# Reading a nanobody interface with nuclear transport factor 2

The target is nuclear transport factor 2 from Shewanella, possibly just one domain of the protein. Its site combines helices, strands and loops, and mixes hydrophobic side chains with polar and acidic ones.

Target sequence: MISEQFGLGVVSSYIEFLNTGNFEGIASLYSKNAIVEDPIGSDKIVGRTAIRDFYRQAVLGVHQVNQLGQVRVANNEIAFPFEVILANDPTLTISVIDTFKLNDEGEIDTMRAFWGPGNVTSL

Starting nanobody: QVQLQESGGGLVQAGGSLRLSCAASGTDLRIIKAGWYRQAPGKERELVASIDGDGSTNYADSVKGRFTISRDNAKNTVYLQMNSLKPEDTAVYYCAVVINTKGSWFNVGRYWGQGTQVTVSS

Modelled complex:
């Protein structure tokens, strides 16, 4: 079981790294054999190396990431709402809920991102 | 690469009708949202009508009741039916689509057509 404070720290780091383009920092949050599903229903990204490559592309798309509400920490799992304002068109925003499942070392073993076409909004 | 082909513009007398079409082409397209914008000389481009992924539509007050936006997902085509046209509707009309080209959120982008002229004579 992880502490609430530790879980809040993982989310804070994740958002900060997205906002600063620090894809190596993001990759370091993940375990060696972690799995990312983003969005739900897409092909899974397996392993820290592939996850680093995914986030290398992802950070280029970030104008700004904003947390939209309270982070939920329950046992070893985390859920939090956020939005991404897109770099290539800052009039476009995507609203997402991420979930993290952490291992005993506090690394992310599983990340699932919940968003779909209805979560894309424009000014 | 995403490409948009607009058609259906032209010259029409006041009170007439036109139907604009915007066909999107490219590999593995998924249109999330679409809209029609217009720009008269010396004015800013303005949203005329939009249709979201859930089918919800929105219209500028100046065109409500006269214009209808629709889409045909099988053809990746967006339409603007313009009825009861007025001289003040004269503008270049631009199609815009929001597309997810590869499925990841950072592949979401907005693409613009090159514009089609609509001229409404008195």
């Amino acid at each position: 079981m992880i502490s609430e404070q530790f879980g809040l720290g993982v989310v804070s780091s994740y958002i900060e790294f997205l906002n600063t383009g620090n894809f190596e920092g993001i990759a370091s949050l993940y375990s060696k054999n972690a799995i990312v599903e983003d969005p739900i229903g897409s092909d899974k990204i397996v392993g820290r190396t592939a996850i680093r490559d995914f986030y290398r592309q992802a950070v280029l798309g970030v104008h700004q990431v904003n947390q939209l509400g309270q982070v939920r920490v329950a046992n070893n799992e985390i859920a939090f709402p956020f939005e991404v304002i897109l770099a290539n068109d800052p009039t476009l925003t995507i609203s997402v809920i991420d979930t993290f499942k952490l291992n005993d070392e506090g690394e992310i073993d599983t990340m699932r991102a919940f968003w779909g076409p209805g979560n894309v909004t424009s000014l | 690469q995403v490409q948009l082909q607009e058609s259906g513009g032209g010259l029409v007398q006041a009170g007439g009708s036109l139907r604009l079409s915007c066909a999107a082409s490219g590999t593995d397209l998924r249109i999330i949202k679409a809209g029609w914008y217009r720009q008269a000389p010396g004015k800013e481009r303005e949203l005329v009508a939009s249709i979201d992924g859930d089918g919800s539509t929105n219209y500028a007050d100046s065109v409500k009741g006269r214009f209808t936006i629709s889409r045909d997902n099988a053809k990746n085509t967006v339409y603007l039916q313009m009825n009861s046209l007025k001289p003040e509707d004269t503008a270049v009309y631009y199609c815009a689509v929001v597309i997810n080209t590869k499925g990841s959120w950072f592949n979401v982008g907005r693409y613009w057509g090159q514009g089609t002229q609509v001229t409404v004579s008195s």

All structures and binding verdicts here are computed, not measured. Numbering is sequential along each chain, rather than by an antibody scheme. Mutations are always in the nanobody, and each design is built on and compared with the reference, the best design so far.

## Design 1

Q: In CDR3, Val98 and Arg110 rest on target Leu92, and Arg110 also forms a salt bridge with target Asp89 and a hydrogen bond to Thr91. Ser104 grazes target Phe54 and Trp115. What does Val98Ile+Ser104Asn+Arg110Lys do?

A: It is predicted to be neutral. Ile98 and Lys110 still meet Leu92, and Asn104 remains peripheral. Arg110's polar bonds disappear, suggesting they are dispensable here.

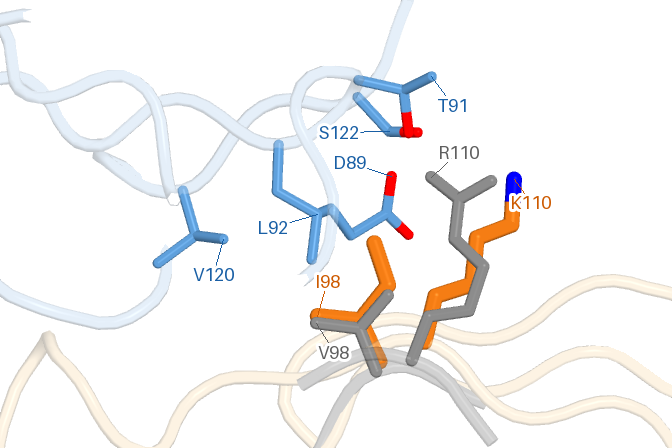
Arg110Lys and Val98Ile near target Asp89, Thr91 and Leu92, with old side chains gray, new ones orange and target residues blue. Dashes in these pictures mark polar contacts in a single prediction; the text goes by what most predictions agree on, which may be fewer bonds.

## Design 2

Q: Gly103 skims target Pro39 and Trp115, Val108 lies against target Leu86 and Ile94, and Arg110 pairs with target Asp89. How does Gly103Leu+Val108Ile+Arg110Glu fare?

A: It is expected to reduce affinity sharply. No reliable binding arrangement emerges. Glu110 may repel Asp89, or leucine may not fit where glycine did.

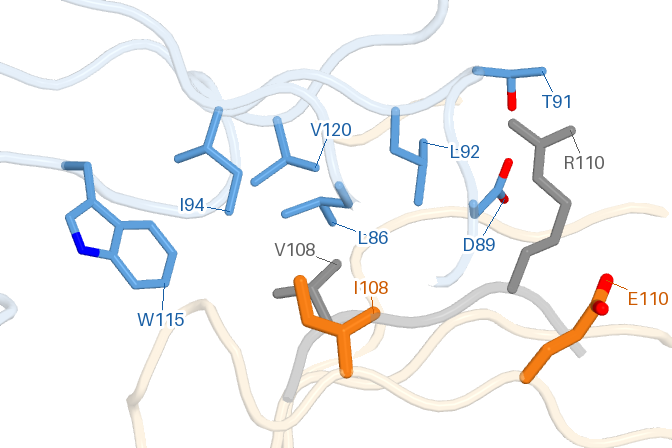
Val108Ile and Arg110Glu with target Leu86, Asp89 and Ile94.

## Design 3

Q: Besides touching target Leu86 and Ile94, Val108 hydrogen-bonds through its backbone to target Asn88. What about Val108Ile alone?

A: Predicted affinity holds steady. Ile108 reaches target Trp115 and Val120 as well, but the backbone bond is absent. This tolerance points to the other mutations in design 2.

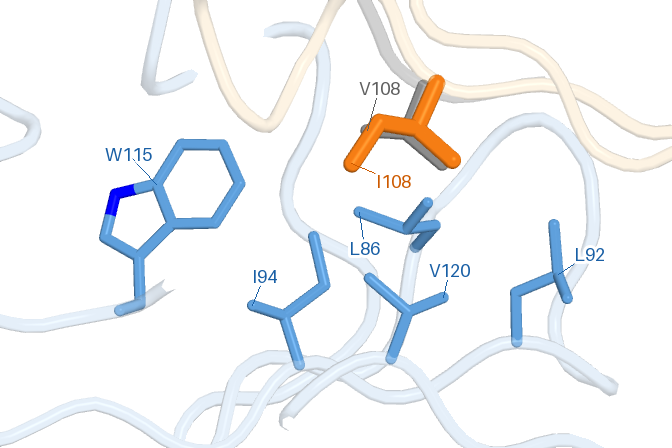
Val108Ile among target Leu86, Ile94, Trp115 and Val120.

## Design 4

Q: Phe106 lies on target helix residues Phe54, Gln57 and Ala58. Gly109 brushes target Asn88 and Leu92, beside Arg110's salt bridge. What follows from Phe106Tyr+Gly109Ala+Arg110Ser?

A: The combination is predicted to be deleterious. Tyr106 loses Phe54, Ala109 has no stable contact, and Ser110 keeps only a hydrogen bond to target Asp89. Any of these losses could contribute.

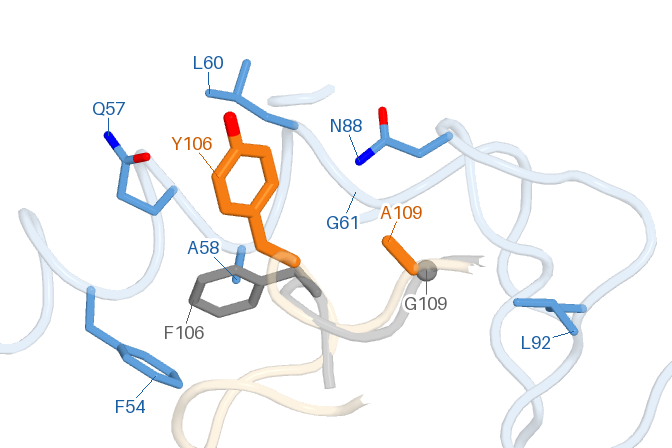
Phe106Tyr and Gly109Ala near target Phe54, Gln57, Ala58 and Asn88.

## Design 5

Q: How does Phe106Trp change things at the same patch of target Phe54, Gln57 and Ala58?

A: The prediction is neutral. Trp106 retains all three partners, so a larger aromatic ring apparently serves equally well.

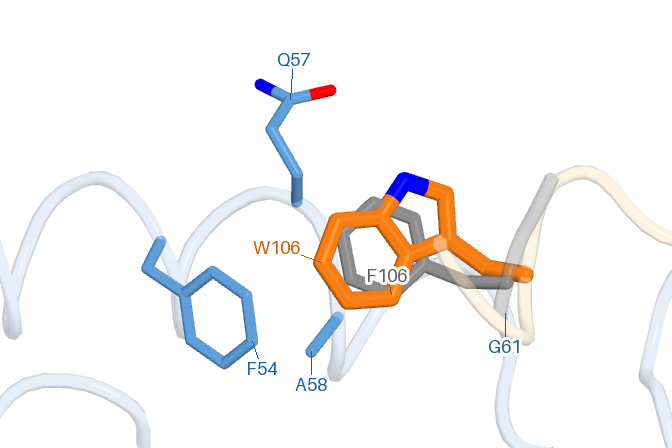
Phe106Trp against target Phe54, Gln57 and Ala58.

## Design 6

Q: Asn100, in CDR3, only grazes target Trp115. What is the effect of Asn100Leu?

A: No real change in affinity is expected. Leu100 settles against Trp115, and binder Ser104 gains contacts with target Asp38 and Phe54. Why these additions bring no benefit is unclear.

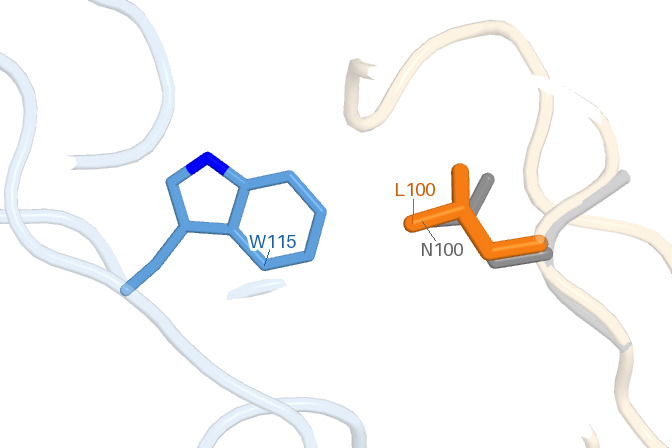
Asn100Leu beside target Trp115.

## Design 7

Q: Phe106Arg replaces the ring that touches target Phe54, Gln57 and Ala58 with a charged chain. What happens?

A: It is expected to reduce affinity. Arg106 hydrogen-bonds to target Gln57 and contacts Leu60 and Gly61, but leaves Phe54 and Ala58. Tyr106 also loses Phe54 while Trp106 keeps it, suggesting that this aromatic contact matters.

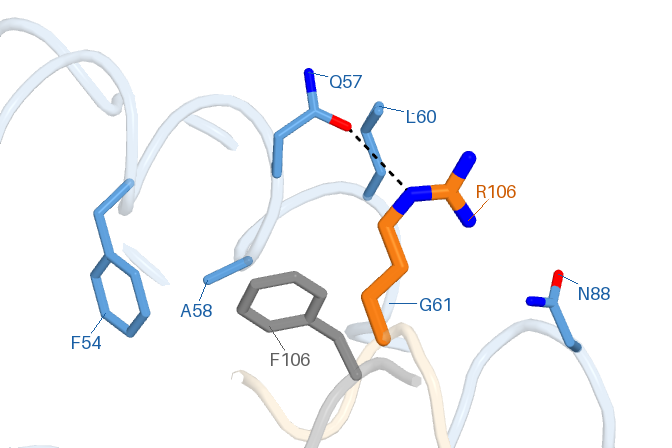
Phe106Arg near target Phe54, Gln57, Leu60 and Gly61.

## Design 8

Q: Val98 touches target Leu92, Val108 touches target Leu86 and Ile94, and Arg110 pairs with target Asp89. How does Val98Ile+Val108Asp+Arg110Lys perform?

A: It is predicted to be strongly deleterious. The model finds no dependable placement for the nanobody. Since design 1 tolerates the other two mutations, suspicion falls on Asp108, whose charge would be costly to bury among hydrophobic residues.

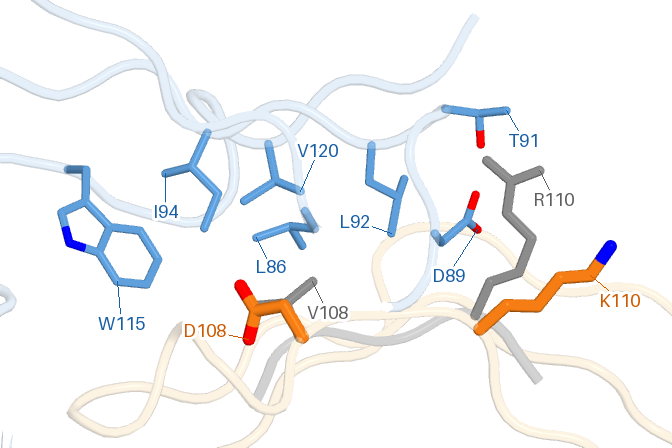
Val108Asp and Arg110Lys with target Leu86, Asp89 and Ile94.

## Design 9

Q: In CDR1, Ile32 covers target Pro117 and Val120. Val98 meets target Leu92, and Arg110 faces target Asp89. What comes of Ile32Phe+Val98Gln+Arg110Asp?

A: A large drop in affinity is expected. The nanobody shifts: Phe32 extends to target Trp115 and Gly116, Gln98 hardly reaches Leu92, and Asp110 sits near Asp89. Charge repulsion is plausible, as in design 2, though neither design isolates it.

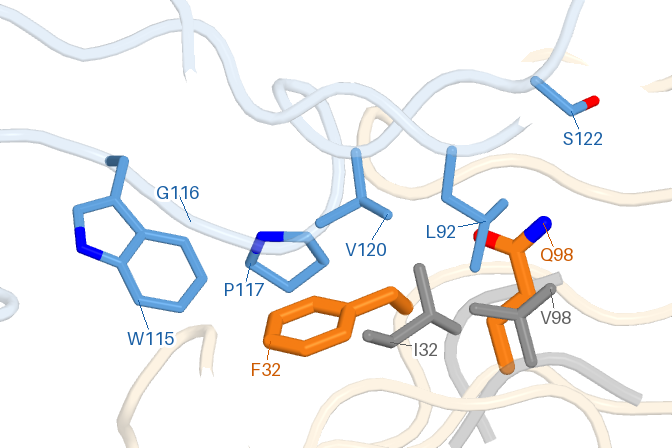
Ile32Phe and Val98Gln near target Leu92, Trp115, Pro117 and Val120.

## Design 10

Q: Ser104 grazes target Phe54 and Trp115. Trp105 nestles among target Ala58, Gly61, Val62, Val84, Leu86 and Trp115, while Phe106 lies on the target helix. What does Ser104Arg+Trp105Phe+Phe106Trp do?

A: It is predicted to be beneficial and becomes the reference. Arg104 rests on Phe54 and hydrogen-bonds to target Ser42 and the backbones of Asp38 and Asp43. Both new rings keep their predecessors' partners.

Arginine's reach and multiple hydrogen-bond donors plausibly suit this acidic loop. Phe106Trp alone is neutral, but the contributions of Arg104 and Phe105 cannot be separated.

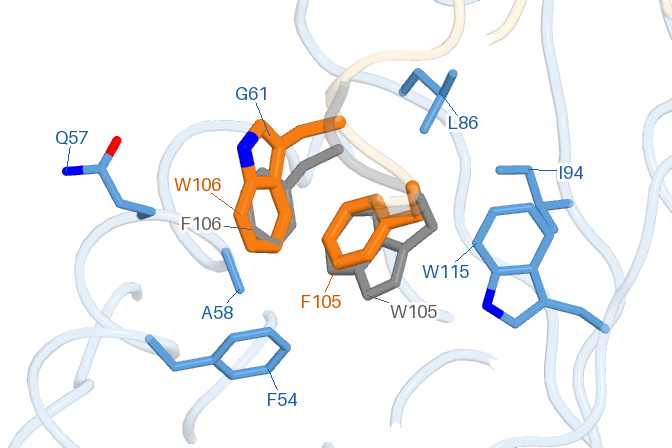
Trp105Phe and Phe106Trp with target Phe54, Ala58, Leu86 and Trp115.

## Design 11

Q: Binder Asp54, in CDR2, has no lasting contact with the target. What does Asp54Asn change?

A: The mutation is predicted to be neutral. Asn54 also stays clear of the target, which probably explains why removing the charge matters little.

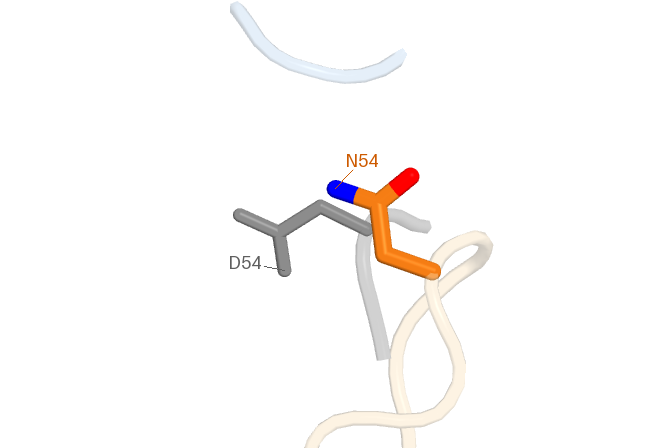
Asp54Asn, with no target residue close enough to be drawn.

## Design 12

Q: Val108 now touches target Leu86, Ile94 and Trp115. What is the result of Val108Ala?

A: Affinity is expected to fall. Ala108 merely brushes target Leu86 and Leu92. Binder Arg104 also loses its bond to target Asp43, and Arg110 its salt bridge. Alanine is probably too small for a space that valine or isoleucine fills.

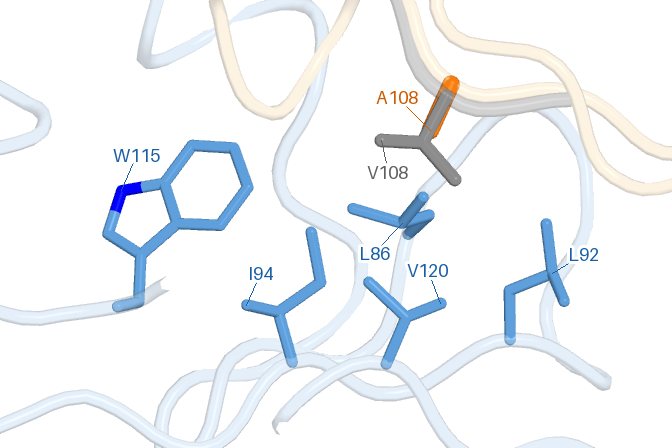
Val108Ala among target Leu86, Leu92, Ile94 and Trp115.

## Design 13

Q: Lys33, in CDR1, initially hydrogen-bonds to the backbone of target Val120, but in this reference only skims Val120, Thr121 and Ser122. How does Lys33Ile fare?

A: It is expected to enhance affinity and is carried forward as the reference. Ile33 sits against Val120 and Thr121, and binder Arg110 gains a hydrogen bond to Ser122. A branched hydrophobic side chain likely fits this strand better than a flexible, charged one.

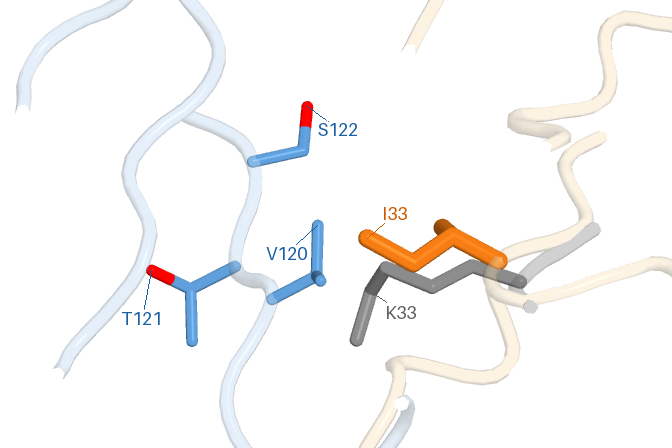
Lys33Ile beside target Val120, Thr121 and Ser122.

## Design 14

Q: Three glycines make glancing contacts: Gly53 in CDR2 with target Pro117, Gly118 and Val120, Gly103 with target Pro39 and Trp115, and Gly109 with target Leu92. What about Gly53Ile+Gly103Glu+Gly109Glu?

A: The predicted effect is severely deleterious. Ile53 meets Pro117, but the glutamates find no firm partners, and binder Phe105 loses target Gly61, Val62 and Val84. Added bulk, negative charge or lost backbone freedom may be disturbing CDR3.

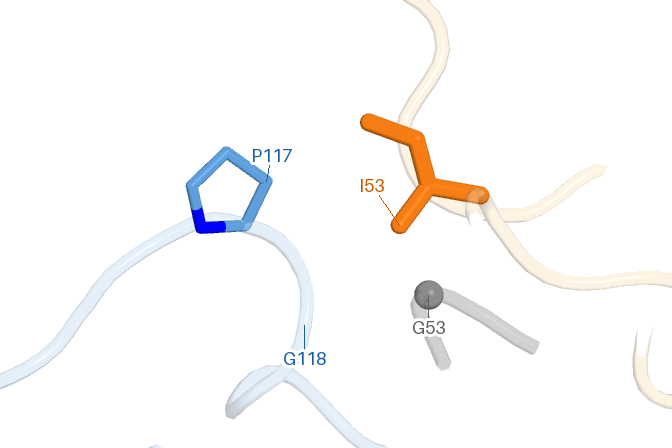
Gly53Ile near target Pro117 and Gly118, with the old binder laid onto the new pose.

## Design 15

Q: Gly53 brushes target Pro117, Gly118 and Val120, and binder Asp54 now grazes Gly118. Val108 contacts target Leu86, Ile94 and Trp115. What follows from Gly53Ala+Asp54Asn+Val108Ile?

A: This set is predicted to be beneficial, making it the reference. Ala53 rests on Pro117, and Asn54 hydrogen-bonds to the Gly118 backbone. Ile108 keeps valine's partners and adds a backbone bond to target Asn88.

Asp54Asn and Val108Ile are each neutral on earlier references, so the gain may come from Ala53 or from the mutations acting together.

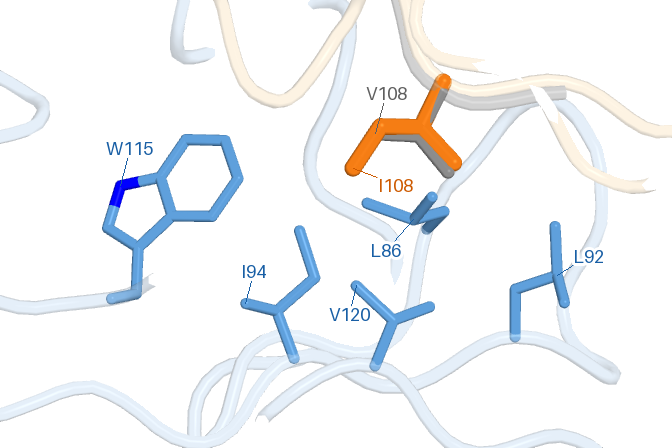
Val108Ile with target Leu86, Ile94 and Trp115.

## Design 16

Q: Binder Asp28 and Arg30 in CDR1, and Asn58 in CDR2, lack stable target contacts. What does Asp28Ser+Arg30Ile+Asn58Lys do?

A: Expected affinity stays about the same. Ser28 and Ile30 remain unengaged, while Lys58 hydrogen-bonds to the backbone of target Ser122. A bond at the rim may gain little over one to water.

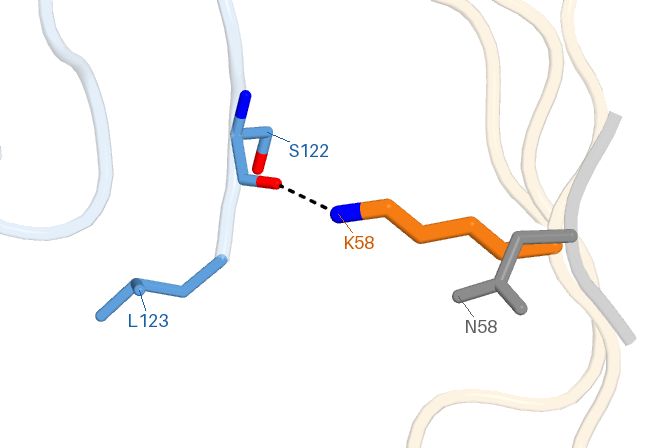
Asn58Lys near target Ser122 and Leu123.

## Design 17

Q: Like binder Arg30 and Asn58, Lys102 in CDR3 has no persistent target partner. How does Arg30Ile+Asn58Lys+Lys102Gly compare?

A: It is predicted to be neutral. Lys58 again bonds to target Ser122, while Ile30 and Gly102 make no steady contact, suggesting that these positions contribute little.

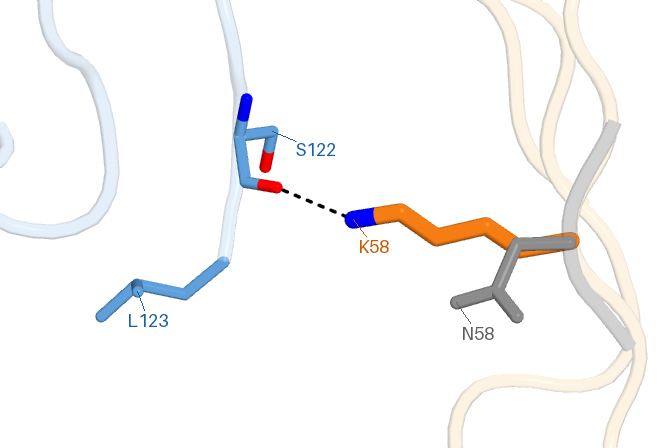
Asn58Lys alongside target Ser122 and Leu123.

## What this target wants

Design 15 is the best overall, with a confidently modelled interface and much stronger predicted binding than the start. It carries Lys33Ile+Gly53Ala+Asp54Asn+Ser104Arg+Trp105Phe+Phe106Trp+Val108Ile.

Final nanobody: QVQLQESGGGLVQAGGSLRLSCAASGTDLRIIIAGWYRQAPGKERELVASIDANGSTNYADSVKGRFTISRDNAKNTVYLQMNSLKPEDTAVYYCAVVINTKGRFWNIGRYWGQGTQVTVSS

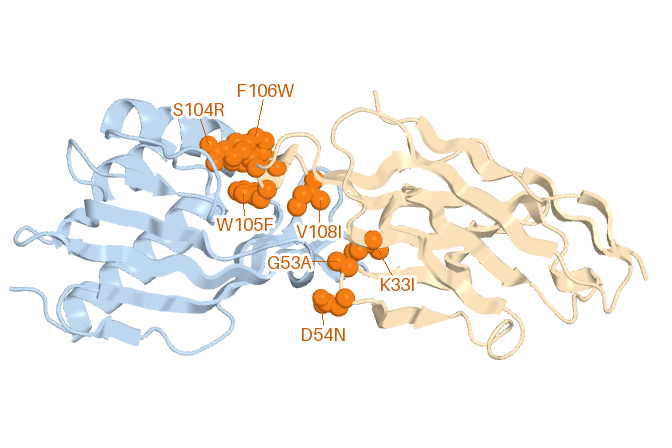
The final complex, with the target pale blue, the binder pale orange and side chains that differ from the start as orange spheres.

The predictions favor a hydrophobic CDR3 core: phenylalanine at 105 among target Val62, Val84, Leu86 and Trp115, phenylalanine or tryptophan at 106 against target Phe54, and valine or isoleucine at 108 against target Leu86 and Ile94. Around it, the best design places Arg104 at the target's Asp38 to Asp43 loop, Val98 on target Leu92, and Arg110 opposite target Asp89, where lysine also appears tolerable.

Along target Pro117 to Ser122, the predictions favor isoleucine at binder position 33, accompanied in the best design by Ile32, a small Ala53 and a hydrogen-bonding Asn54.

They disfavor arginine at binder position 106 and alanine or, probably, aspartate at 108. Acidic residues at 110 and replacements for Gly103 or Gly109 also look risky, although that evidence comes only from combined mutations.